Substitutions in a minibinder against endoribonuclease YbeY

The target is endoribonuclease YbeY from Prochlorococcus marinus.

Target sequence: MKEKIISEINLDLVFQCNNFSQFSNKLKDTKTNLIFESIFWEKVFLSWINTILKNEDYELPNYIFDKKSFSLGLQIISNQEIASLNKKWMQKNGPTDVLSFPIISDESLNNLDHIELGDIFISLEMALEQSYEYKHSIYREMIWLASHGFLHLLGWEHNNEHDLENMLNFQEYLITRLD

Starting binder: LDHIKFIVYEDPARAAERGELEDPDKNRKIITLQDIIDSVNEGIESDDATDEDRILAALKNPIVQRVLARL

Backbone model:
């Protein structure tokens, strides 16, 4: 494995979330409040981008490894809002936990130093339900869902059991590196 | 705008983790930036809406704004 010293990178994160302040009042853990802060998510995605750029052994498009600047969007929304997106774009009824909109590379969007990755939408309500189901904090569930969406922005798919196992293993690797 | 494309992925991520994957063709769609703009305009349900109203609504969409800023 070749370790690469990475020059300073820039992330342009567009972060939006609904007002969920009543949830933060019900929660005793200060880590839970972080999921509503743009600066927290900037640190998370920067950590993941840096981890990926240091390890060229991953199957990623080669043009990512020569970029210094990245942009992406993250929206934390309600079940109603994500169900509307799911119906509109996937012709499926009901909410889901994450929708990912990776942008397909195009010469008009290519830049020597910059790449636009796309957008991730996460349902907070679904994440809360799943945090109960999986018996961990909403903080951990949101990180997990964001990692799944992030890998889709990088072009990861899980069309068979092998690719799914690789994707899930890489999610856990990214999450453990947040420290 | 028809040449700027996105892939939309929907899979219940936890269902994917459990190996409960549906047909991959049902979990992804290819759309264009124009499709997103048209969708915003469909949300304007008034026949009285002007072309200016539709342009302003499209420019409020954060995906549209961010992509157009890079062109």
């Amino acid at each position: 494995m070749k370790e690469k010293i990475i020059s300073e990178i820039n992330l342009d994160l567009v972060f939006q979330c609904n007002n969920f302040s009543q949830f933060s009042n019900k929660l005793k853990d200060t880590k839970t409040n972080l999921i509503f802060e743009s600066i927290f998510w900037e640190k998370v995605f920067l950590s993941w981008i840096n981890t990926i750029l240091k390890n060229e052994d991953y199957e990623l498009p080669n043009y990512i490894f020569d970029k210094k600047s990245f942009s992406l969007g993250l929206q934390i929304i309600s079940n109603q809002e994500i169900a509307s997106l799911n119906k509109k774009w996937m012709q499926k009824n009901g909410p889901t936990d994450v929708l990912s909109f990776p942008i397909i590379s195009d010469e008009s969007l290519n830049n020597l130093d910059h790449i636009e990755l796309g957008d991730i939408f996460i349902s907070l309500e679904m994440a809360l339900e799943q945090s109960y189901e999986y018996k961990h904090s909403i903080y951990r569930e949101m990180i997990w869902l964001a990692s799944h969406g992030f890998l889709h922005l990088l072009g990861w798919e899980h069309n068979n059991e092998h690719d799914l196992e690789n994707m899930l293993n890489f999610q856990e690797y990214l999450i453990t590196r947040l420290d | 705008l028809d040449h700027i494309k996105f892939i939309v992925y929907e899979d219940p991520a936890r269902a994917a983790e459990r190996g409960e994957l549906e047909d991959p063709d049902k979990n992804r769609k290819i759309i264009t930036l124009q499709d997103i703009i048209d969708s915003v305009n469909e949300g304007i349900e008034s026949d009285d809406a002007t072309d200016e109203d539709r342009i302003l609504a499209a420019l409020k969409n954060p995906i549209v704004q961010r992509v157009l800023a890079r062109l």

All structures and effects here are computed rather than measured, with each outcome drawn from comparing modelled interfaces.

The first variant is P12E+R66V+V67L. Binder Pro12 grazes target Thr96 and Asp97, Arg66 forms salt bridges with target Glu116 and Asp119, and Val67 rests on target Leu109. Predicted affinity falls, so the starting design remains the running best. No reliable binding pose emerges, but valine cannot pair with those two acids, which makes R66V a plausible cause.

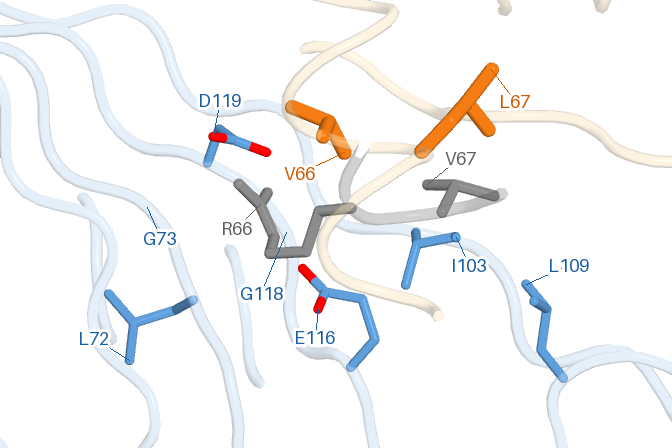
R66V and V67L overlaid on the earlier pose near target Leu109, Glu116 and Asp119, with old side chains gray, new ones orange and target residues blue. The close-ups each come from a single predicted structure, whose polar contacts are dashed; some don't hold up in repeat predictions, and the text doesn't count them.

In I7P+A13G+L71S, binder Ile7 shares a backbone hydrogen bond with target Pro102, Ala13 sits against target Trp144 and His148, and Leu71 touches target Ser108 and Leu109. Predicted affinity falls sharply, and the binder's placement becomes uncertain. Backbone effects could explain this: proline lacks the amide hydrogen used in strand pairing, and glycine tends to loosen a helix.

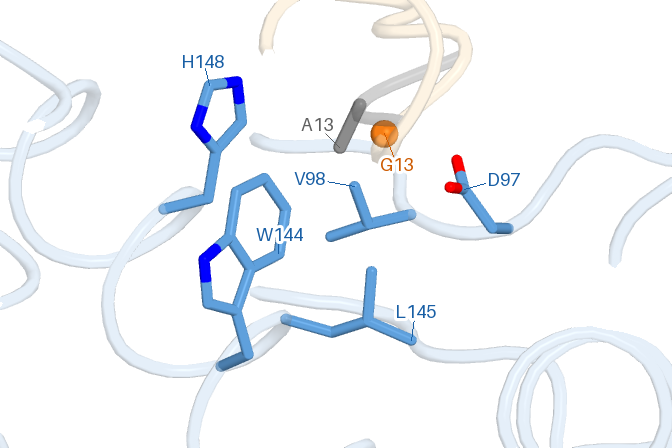
A13G beside target Asp97, Trp144 and His148.

H3S+R14K changes binder His3, a loop residue that hardly reaches the target, and Arg14, which pairs with target Glu141 and lies against Gln130, Tyr134 and Trp144. Predicted affinity holds about level, and neither substitution is kept. Lys14 gives up the tryptophan contact but retains the salt bridge, suggesting that either positive side chain can serve.

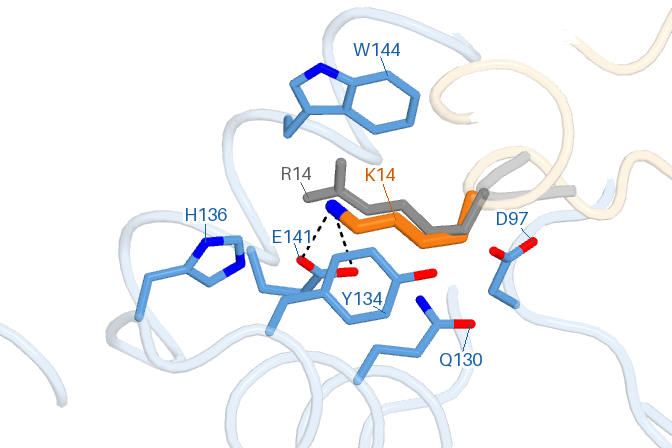
R14K among target Gln130, Tyr134, Glu141 and Trp144.

R14K+A16I repeats that swap and enlarges binder Ala16, which only brushes target His158 and Leu164. There is little change in predicted affinity, and the running best stays. Lys14 again pairs with target Glu141, and Ile16 now fits against both of alanine's neighbours, though the added contact brings no evident benefit.

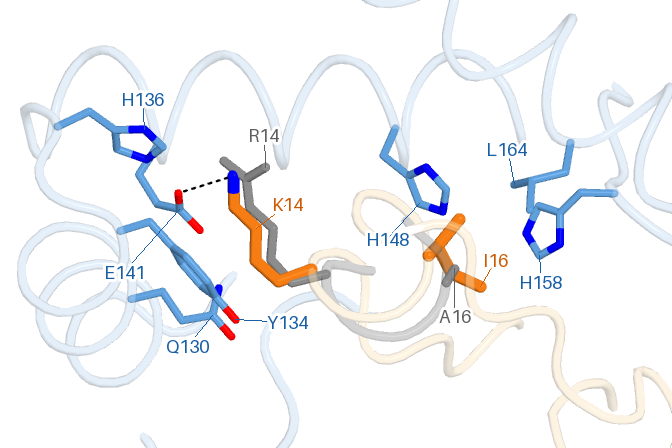
R14K and A16I with target Glu141, His158 and Leu164.

Next, P12Y+R14W+R66H replaces the binder's lightly engaged Pro12 and two arginines, Arg14 opposite target Glu141 and Arg66 opposite target Glu116 and Asp119. The result is a fall in predicted affinity. The new contacts are uncertain, but trading positive charges for largely neutral rings probably sacrifices salt bridges at both acidic sites.

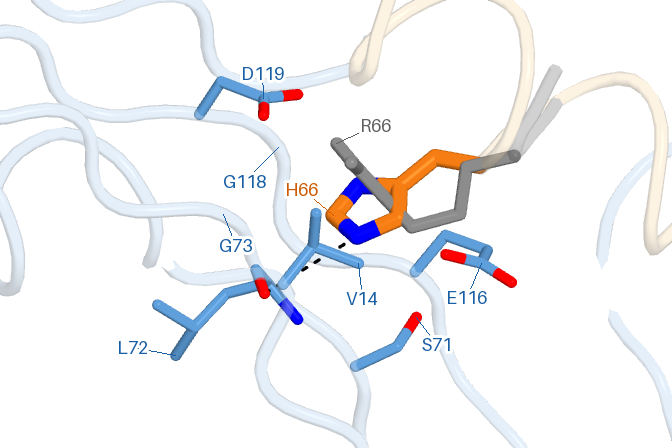
R66H near target Val14, Leu72, Glu116 and Asp119.

I4V+E10M+R14I alters the binder's peripheral Ile4, the Arg14 that pairs with target Glu141, and Glu10, which makes a salt bridge to target Lys92 and a hydrogen bond to Thr96. Predicted affinity falls a long way, with no dependable pose. Nonpolar side chains cannot reproduce either charge pair, a likely reason, although the individual costs cannot be separated.

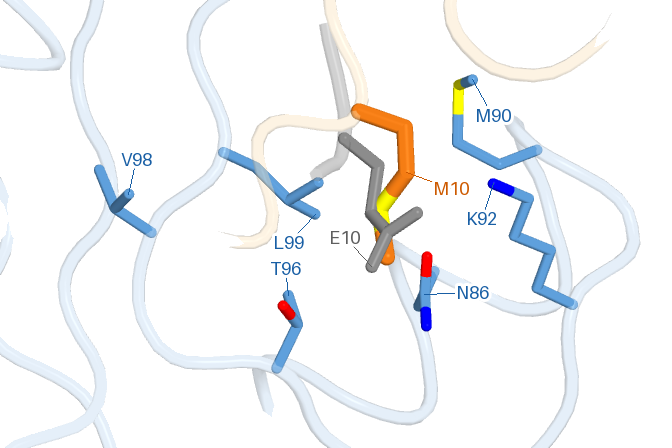
E10M with target Met90, Lys92, Thr96 and Leu99.

With I7Y+I31L+L71D, three hydrophobic binder residues change: Ile7 on target Ile104, Ile31 on target Trp89 and Phe101, and Leu71 on target Leu109. Predicted affinity falls steeply. The complex is not modelled reliably, so I can only suggest that the altered shapes fit poorly or that aspartate is ill suited to a leucine neighbour.

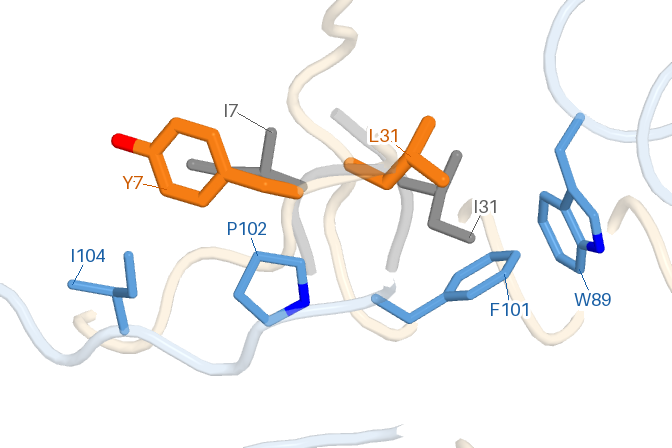
I7Y and I31L with target Trp89, Phe101, Pro102 and Ile104.

F6Y+A13K+K26A involves binder Phe6, which lies on target Phe101 and Ile103, Ala13 beside target Trp144, and Lys26, linked to target Lys92 by a backbone hydrogen bond. Here predicted affinity falls, and no trustworthy pose results. A hydroxyl on a nonpolar patch or a poorly placed lysine could be responsible, but the contacts cannot settle it.

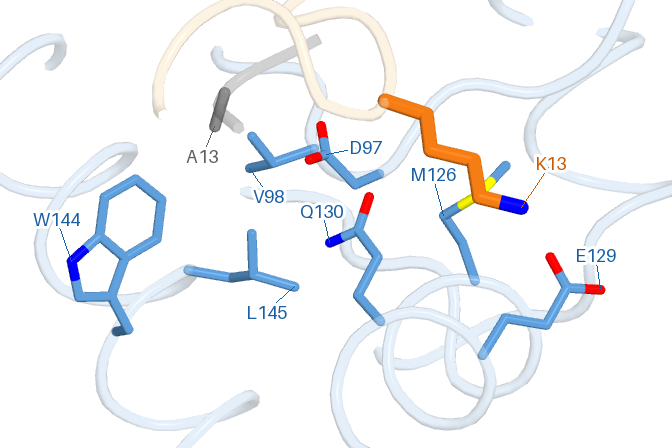
A13K overlaid on the earlier pose near target Asp97, Gln130 and Trp144.

P12N+S39D changes binder Pro12, at the edge of target Thr96, and Ser39, which touches target Lys88 and Trp89. Predicted affinity is essentially unchanged, and the pair is not carried forward. Asn12 gains a backbone hydrogen bond to target Thr96, and Asp39 a salt bridge to target Lys88. Binder Glu42 loses its own bridge to that lysine, so one charge pair may simply replace another.

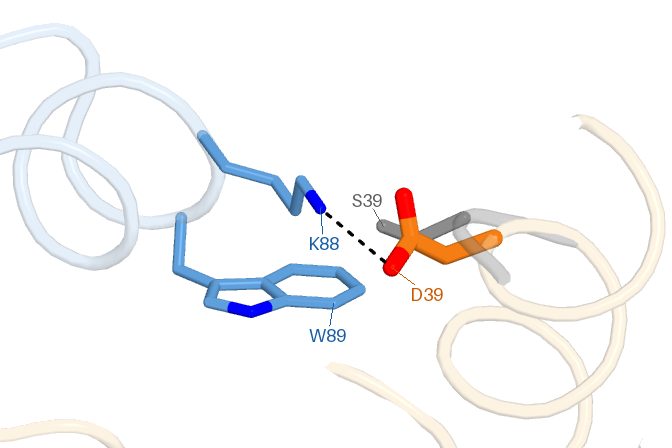
S39D beside target Lys88 and Trp89.

In L21P+I31H, the binder's loop residue Leu21 starts against target Leu164, and its second-strand Ile31 against target Trp89 and Phe101. A large fall in predicted affinity follows, leaving the pose in doubt. Histidine may be too polar for that aromatic patch, and proline may distort the loop.

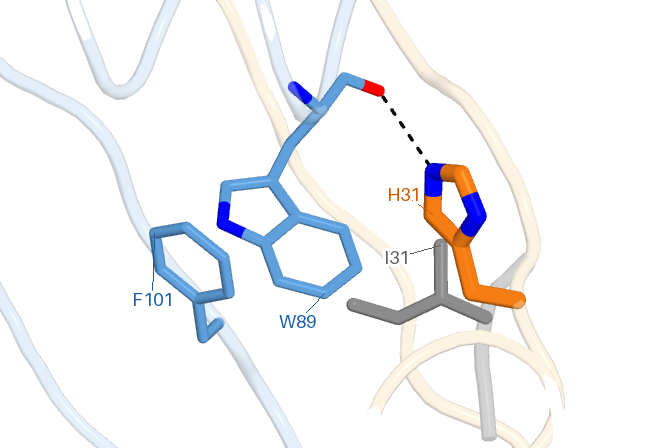
I31H beside target Trp89 and Phe101.

I7Y+D11S+R14N replaces binder Ile7 on target Ile104, Asp11, which hydrogen bonds to target His158, and Arg14, the partner of target Glu141. Predicted affinity falls heavily. With no credible pose to inspect, lost polar contacts are one possible reason. Tyrosine at position 7 is another, since it appears in two large falls, though never alone.

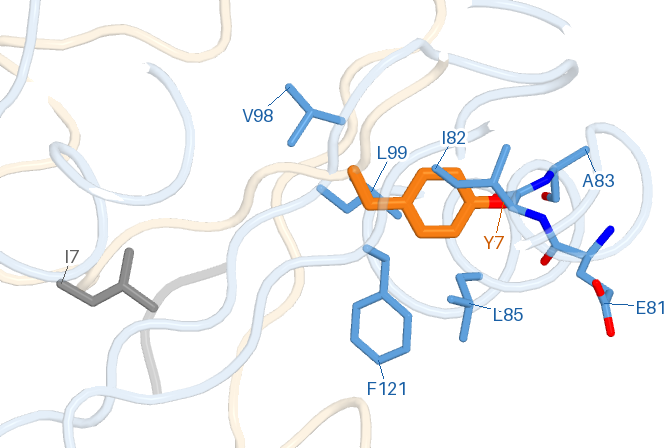
I7Y overlaid on the earlier pose, with target Leu85, Val98, Leu99 and Phe121.

V8T+R14K+K29I combines the lysine swap opposite target Glu141 with changes to binder Val8 and Lys29. Both touch target Met90, and Val8 also meets target Phe101. Predicted affinity falls markedly, and the binder cannot be placed with confidence. Because R14K is tolerated in two earlier variants, suspicion shifts to the other substitutions, perhaps to threonine's hydroxyl entering a hydrophobic contact.

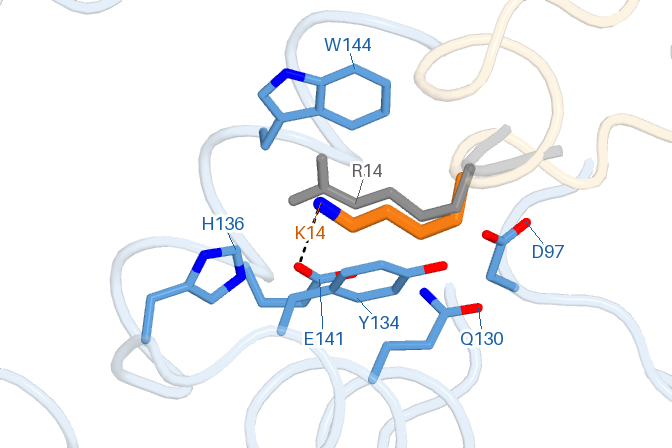
R14K with target Asp97, Tyr134, Glu141 and Trp144.

P12N+A13R+I63Q changes binder Pro12 near target Thr96, Ala13 against target Trp144 and His148, and Ile63 against target Asp119 and Phe121. Predicted affinity rises, and all three substitutions enter the running best. Arg13 lies along target Tyr134 and Trp144 and forms a salt bridge with Glu141. Asn12 remains marginal, Gln63 keeps the same neighbours, and binder Asp11 adds backbone hydrogen bonds to target Thr96 and Val98. Arginine's ability to lie against aromatic rings while reaching an acid plausibly helps. The earlier A13K variant cautions that a positive charge here may not be enough.

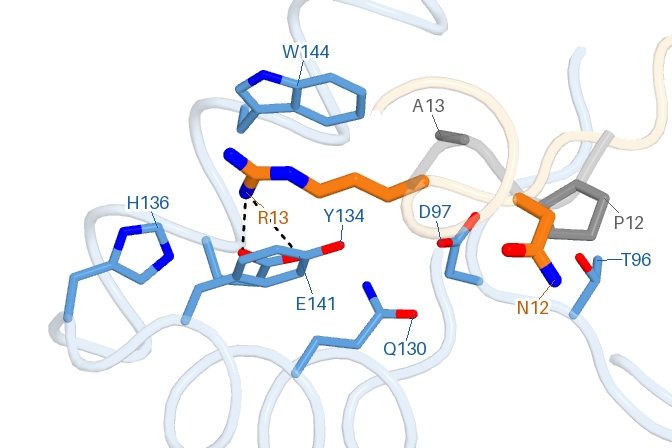
A13R and P12N with target Thr96, Asp97, Tyr134, Glu141 and Trp144.

R13A+Q63I reverts binder Arg13, paired with target Glu141, and Gln63, beside target Asp119 and Phe121, while keeping Asn12. Relative to the new running best, predicted affinity falls. Ala13 returns to target Trp144 and His148, and binder Arg14 loses the bridges it had acquired to target Glu129 and Glu133. P12N alone therefore seems insufficient. Adjacent arginines may cover this acidic surface better than one, although Gln63 could also contribute.

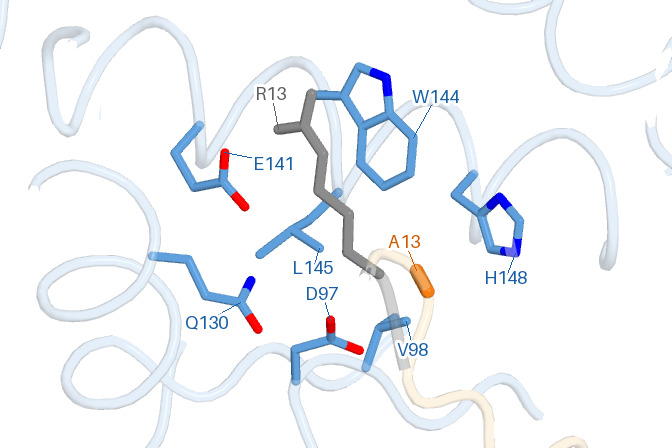
R13A near target Glu141, Trp144 and His148.

In D11Q+E17N+I30T, binder Asp11 starts out hydrogen bonded to target His148, His152 and His158, Glu17 touches target Tyr134, and Ile30 skims target Ile104. Predicted affinity falls sharply. The binder shifts, Gln11 bonds to target Trp144 instead, and Asn17 has no lasting partner. Thr30 meets target Ile104, but binder Lys5 loses its backbone pairing there. The histidine cluster probably prefers a short carboxylate to a longer, neutral amide.

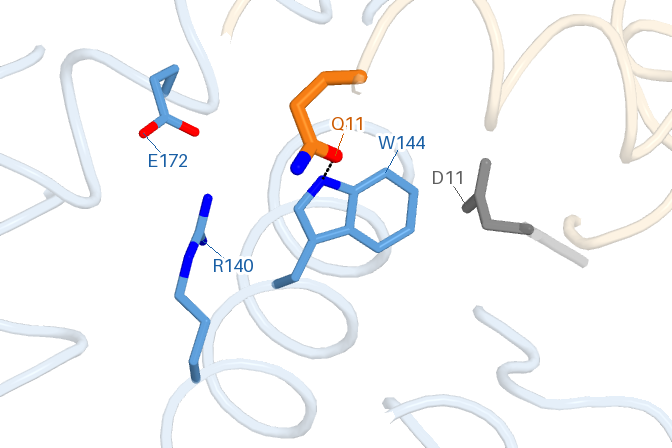
D11Q with target Arg140, Trp144 and Glu172, the old binder overlaid on the new pose.

F6T+A16L+E22I changes binder Phe6, spread over target Phe101, Pro102 and Ile103, Ala16, just reaching target Leu164 and Leu168, and Glu22, bonded to the backbone of target His158. This combination makes predicted affinity fall. Thr6 hydrogen bonds to the backbone of target Pro102, Leu16 meets target His148 and His158, and Ile22 moves to target Asn160 and Leu164. These contacts apparently do not repay the lost aromatic packing and loop hydrogen bonds.

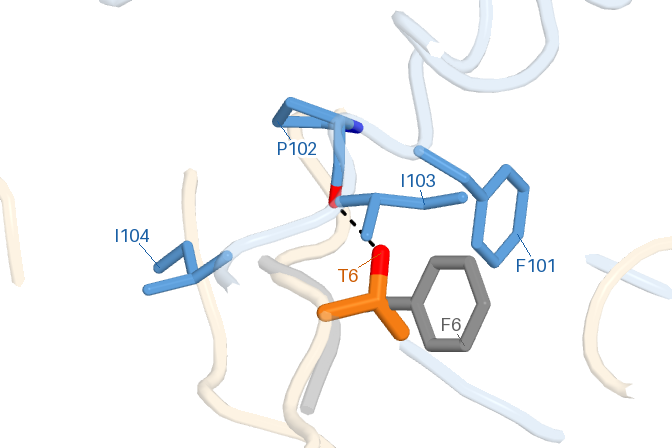
F6T along target Phe101, Pro102, Ile103 and Ile104.

S39A+K60L replaces binder Ser39, which hydrogen bonds to target Lys88 and touches Trp89, and Lys60, a third-helix residue with no consistent target contact. Predicted affinity rises substantially, and both substitutions join the running best. Ala39 stays on target Trp89, while Leu60 settles against target Leu85 and Trp89. Nearby, binder Leu56 gains contact with target Ser84 and Leu85. The likely reason is that leucine extends the hydrophobic interface and lets the third helix lie against this target helix, though neither substitution is tested alone.

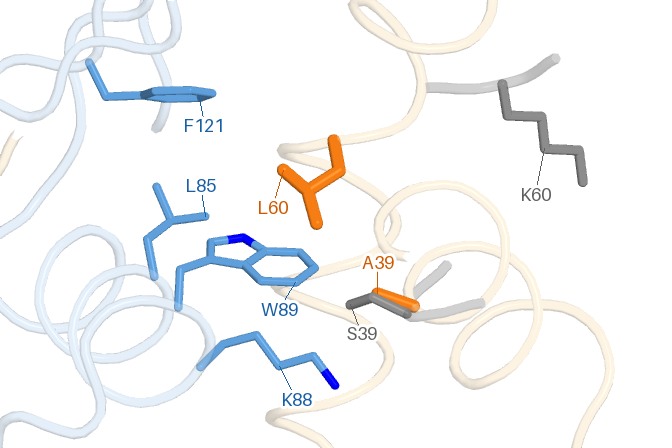
S39A and K60L with target Leu85, Lys88, Trp89 and Phe121.

L59I+P62E+R66A changes the binder's third helix, where Leu59 rests on target Glu81 and Leu85, Pro62 grazes target Val14, Gln16 and Gln75, and Arg66 bridges target Glu116 and Asp119. Predicted affinity falls. Ile59 contacts target Leu85 and Phe121, and Glu62 hydrogen bonds to target Asn18, but Ala66 scarcely reaches the surface. Losing the arginine's salt bridges is the likeliest cause, consistent with the variants containing R66V and R66H.

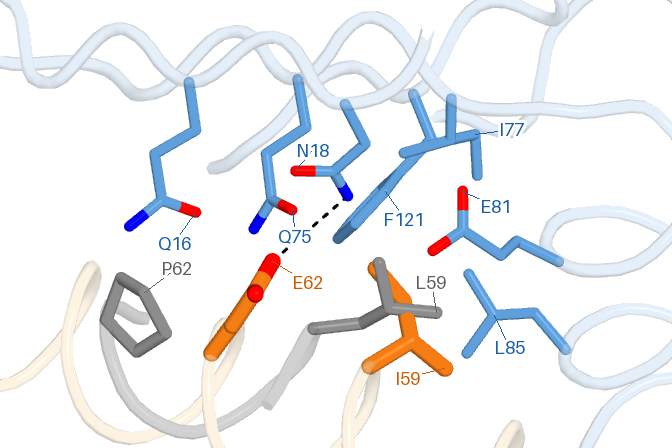
L59I and P62E with target Asn18, Gln75, Leu85 and Phe121.

The best design overall carries P12N+A13R+S39A+K60L+I63Q, with a confidently modelled interface and predicted affinity far above that of the start.

Final binder: LDHIKFIVYEDNRRAAERGELEDPDKNRKIITLQDIIDAVNEGIESDDATDEDRILAALLNPQVQRVLARL

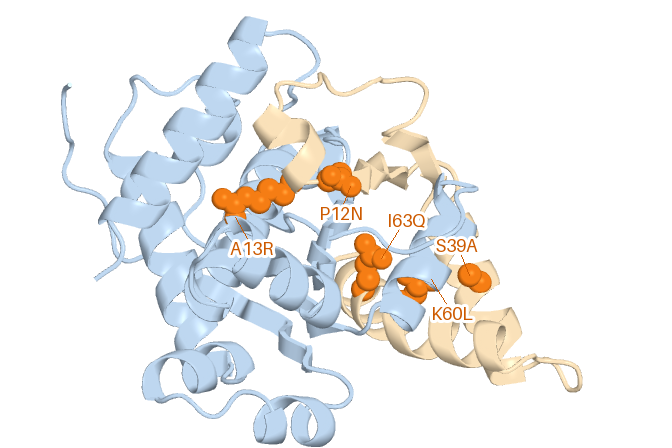
The whole final complex, with the target pale blue, the binder pale orange and side chains that differ from the start as orange spheres.

For this target, the predictions favor a binder strand, residues 5 to 11, whose backbone pairs with the target between Val98 and Ile104. Hydrophobic side chains at binder positions 6, 7, 8 and 31 cover target Trp89, Met90, Phe101, Ile103 and Ile104. Acids suit the strand's end, with Glu10 facing target Lys92 and the shorter Asp11 facing target His148, His152 and His158.

Around that strand, they favor positive charge opposite the target's acids: binder Arg13 at target Glu141, Arg14 at target Glu129 and Glu133, and Arg66 at target Glu116 and Asp119. They also favor nonpolar cover for target Leu85 and Trp89, supplied by binder Leu60 with a small Ala39 and the neighbouring Leu56 and Leu59. Binder Gln63 offers target Asp119 a polar partner.

The predictions disfavor variants that put proline in the pairing strand, add polar groups to its hydrophobic contacts, or remove the charges at binder positions 10, 11, 13, 14 or 66. Every variant combines substitutions, so these preferences at single positions remain inferences.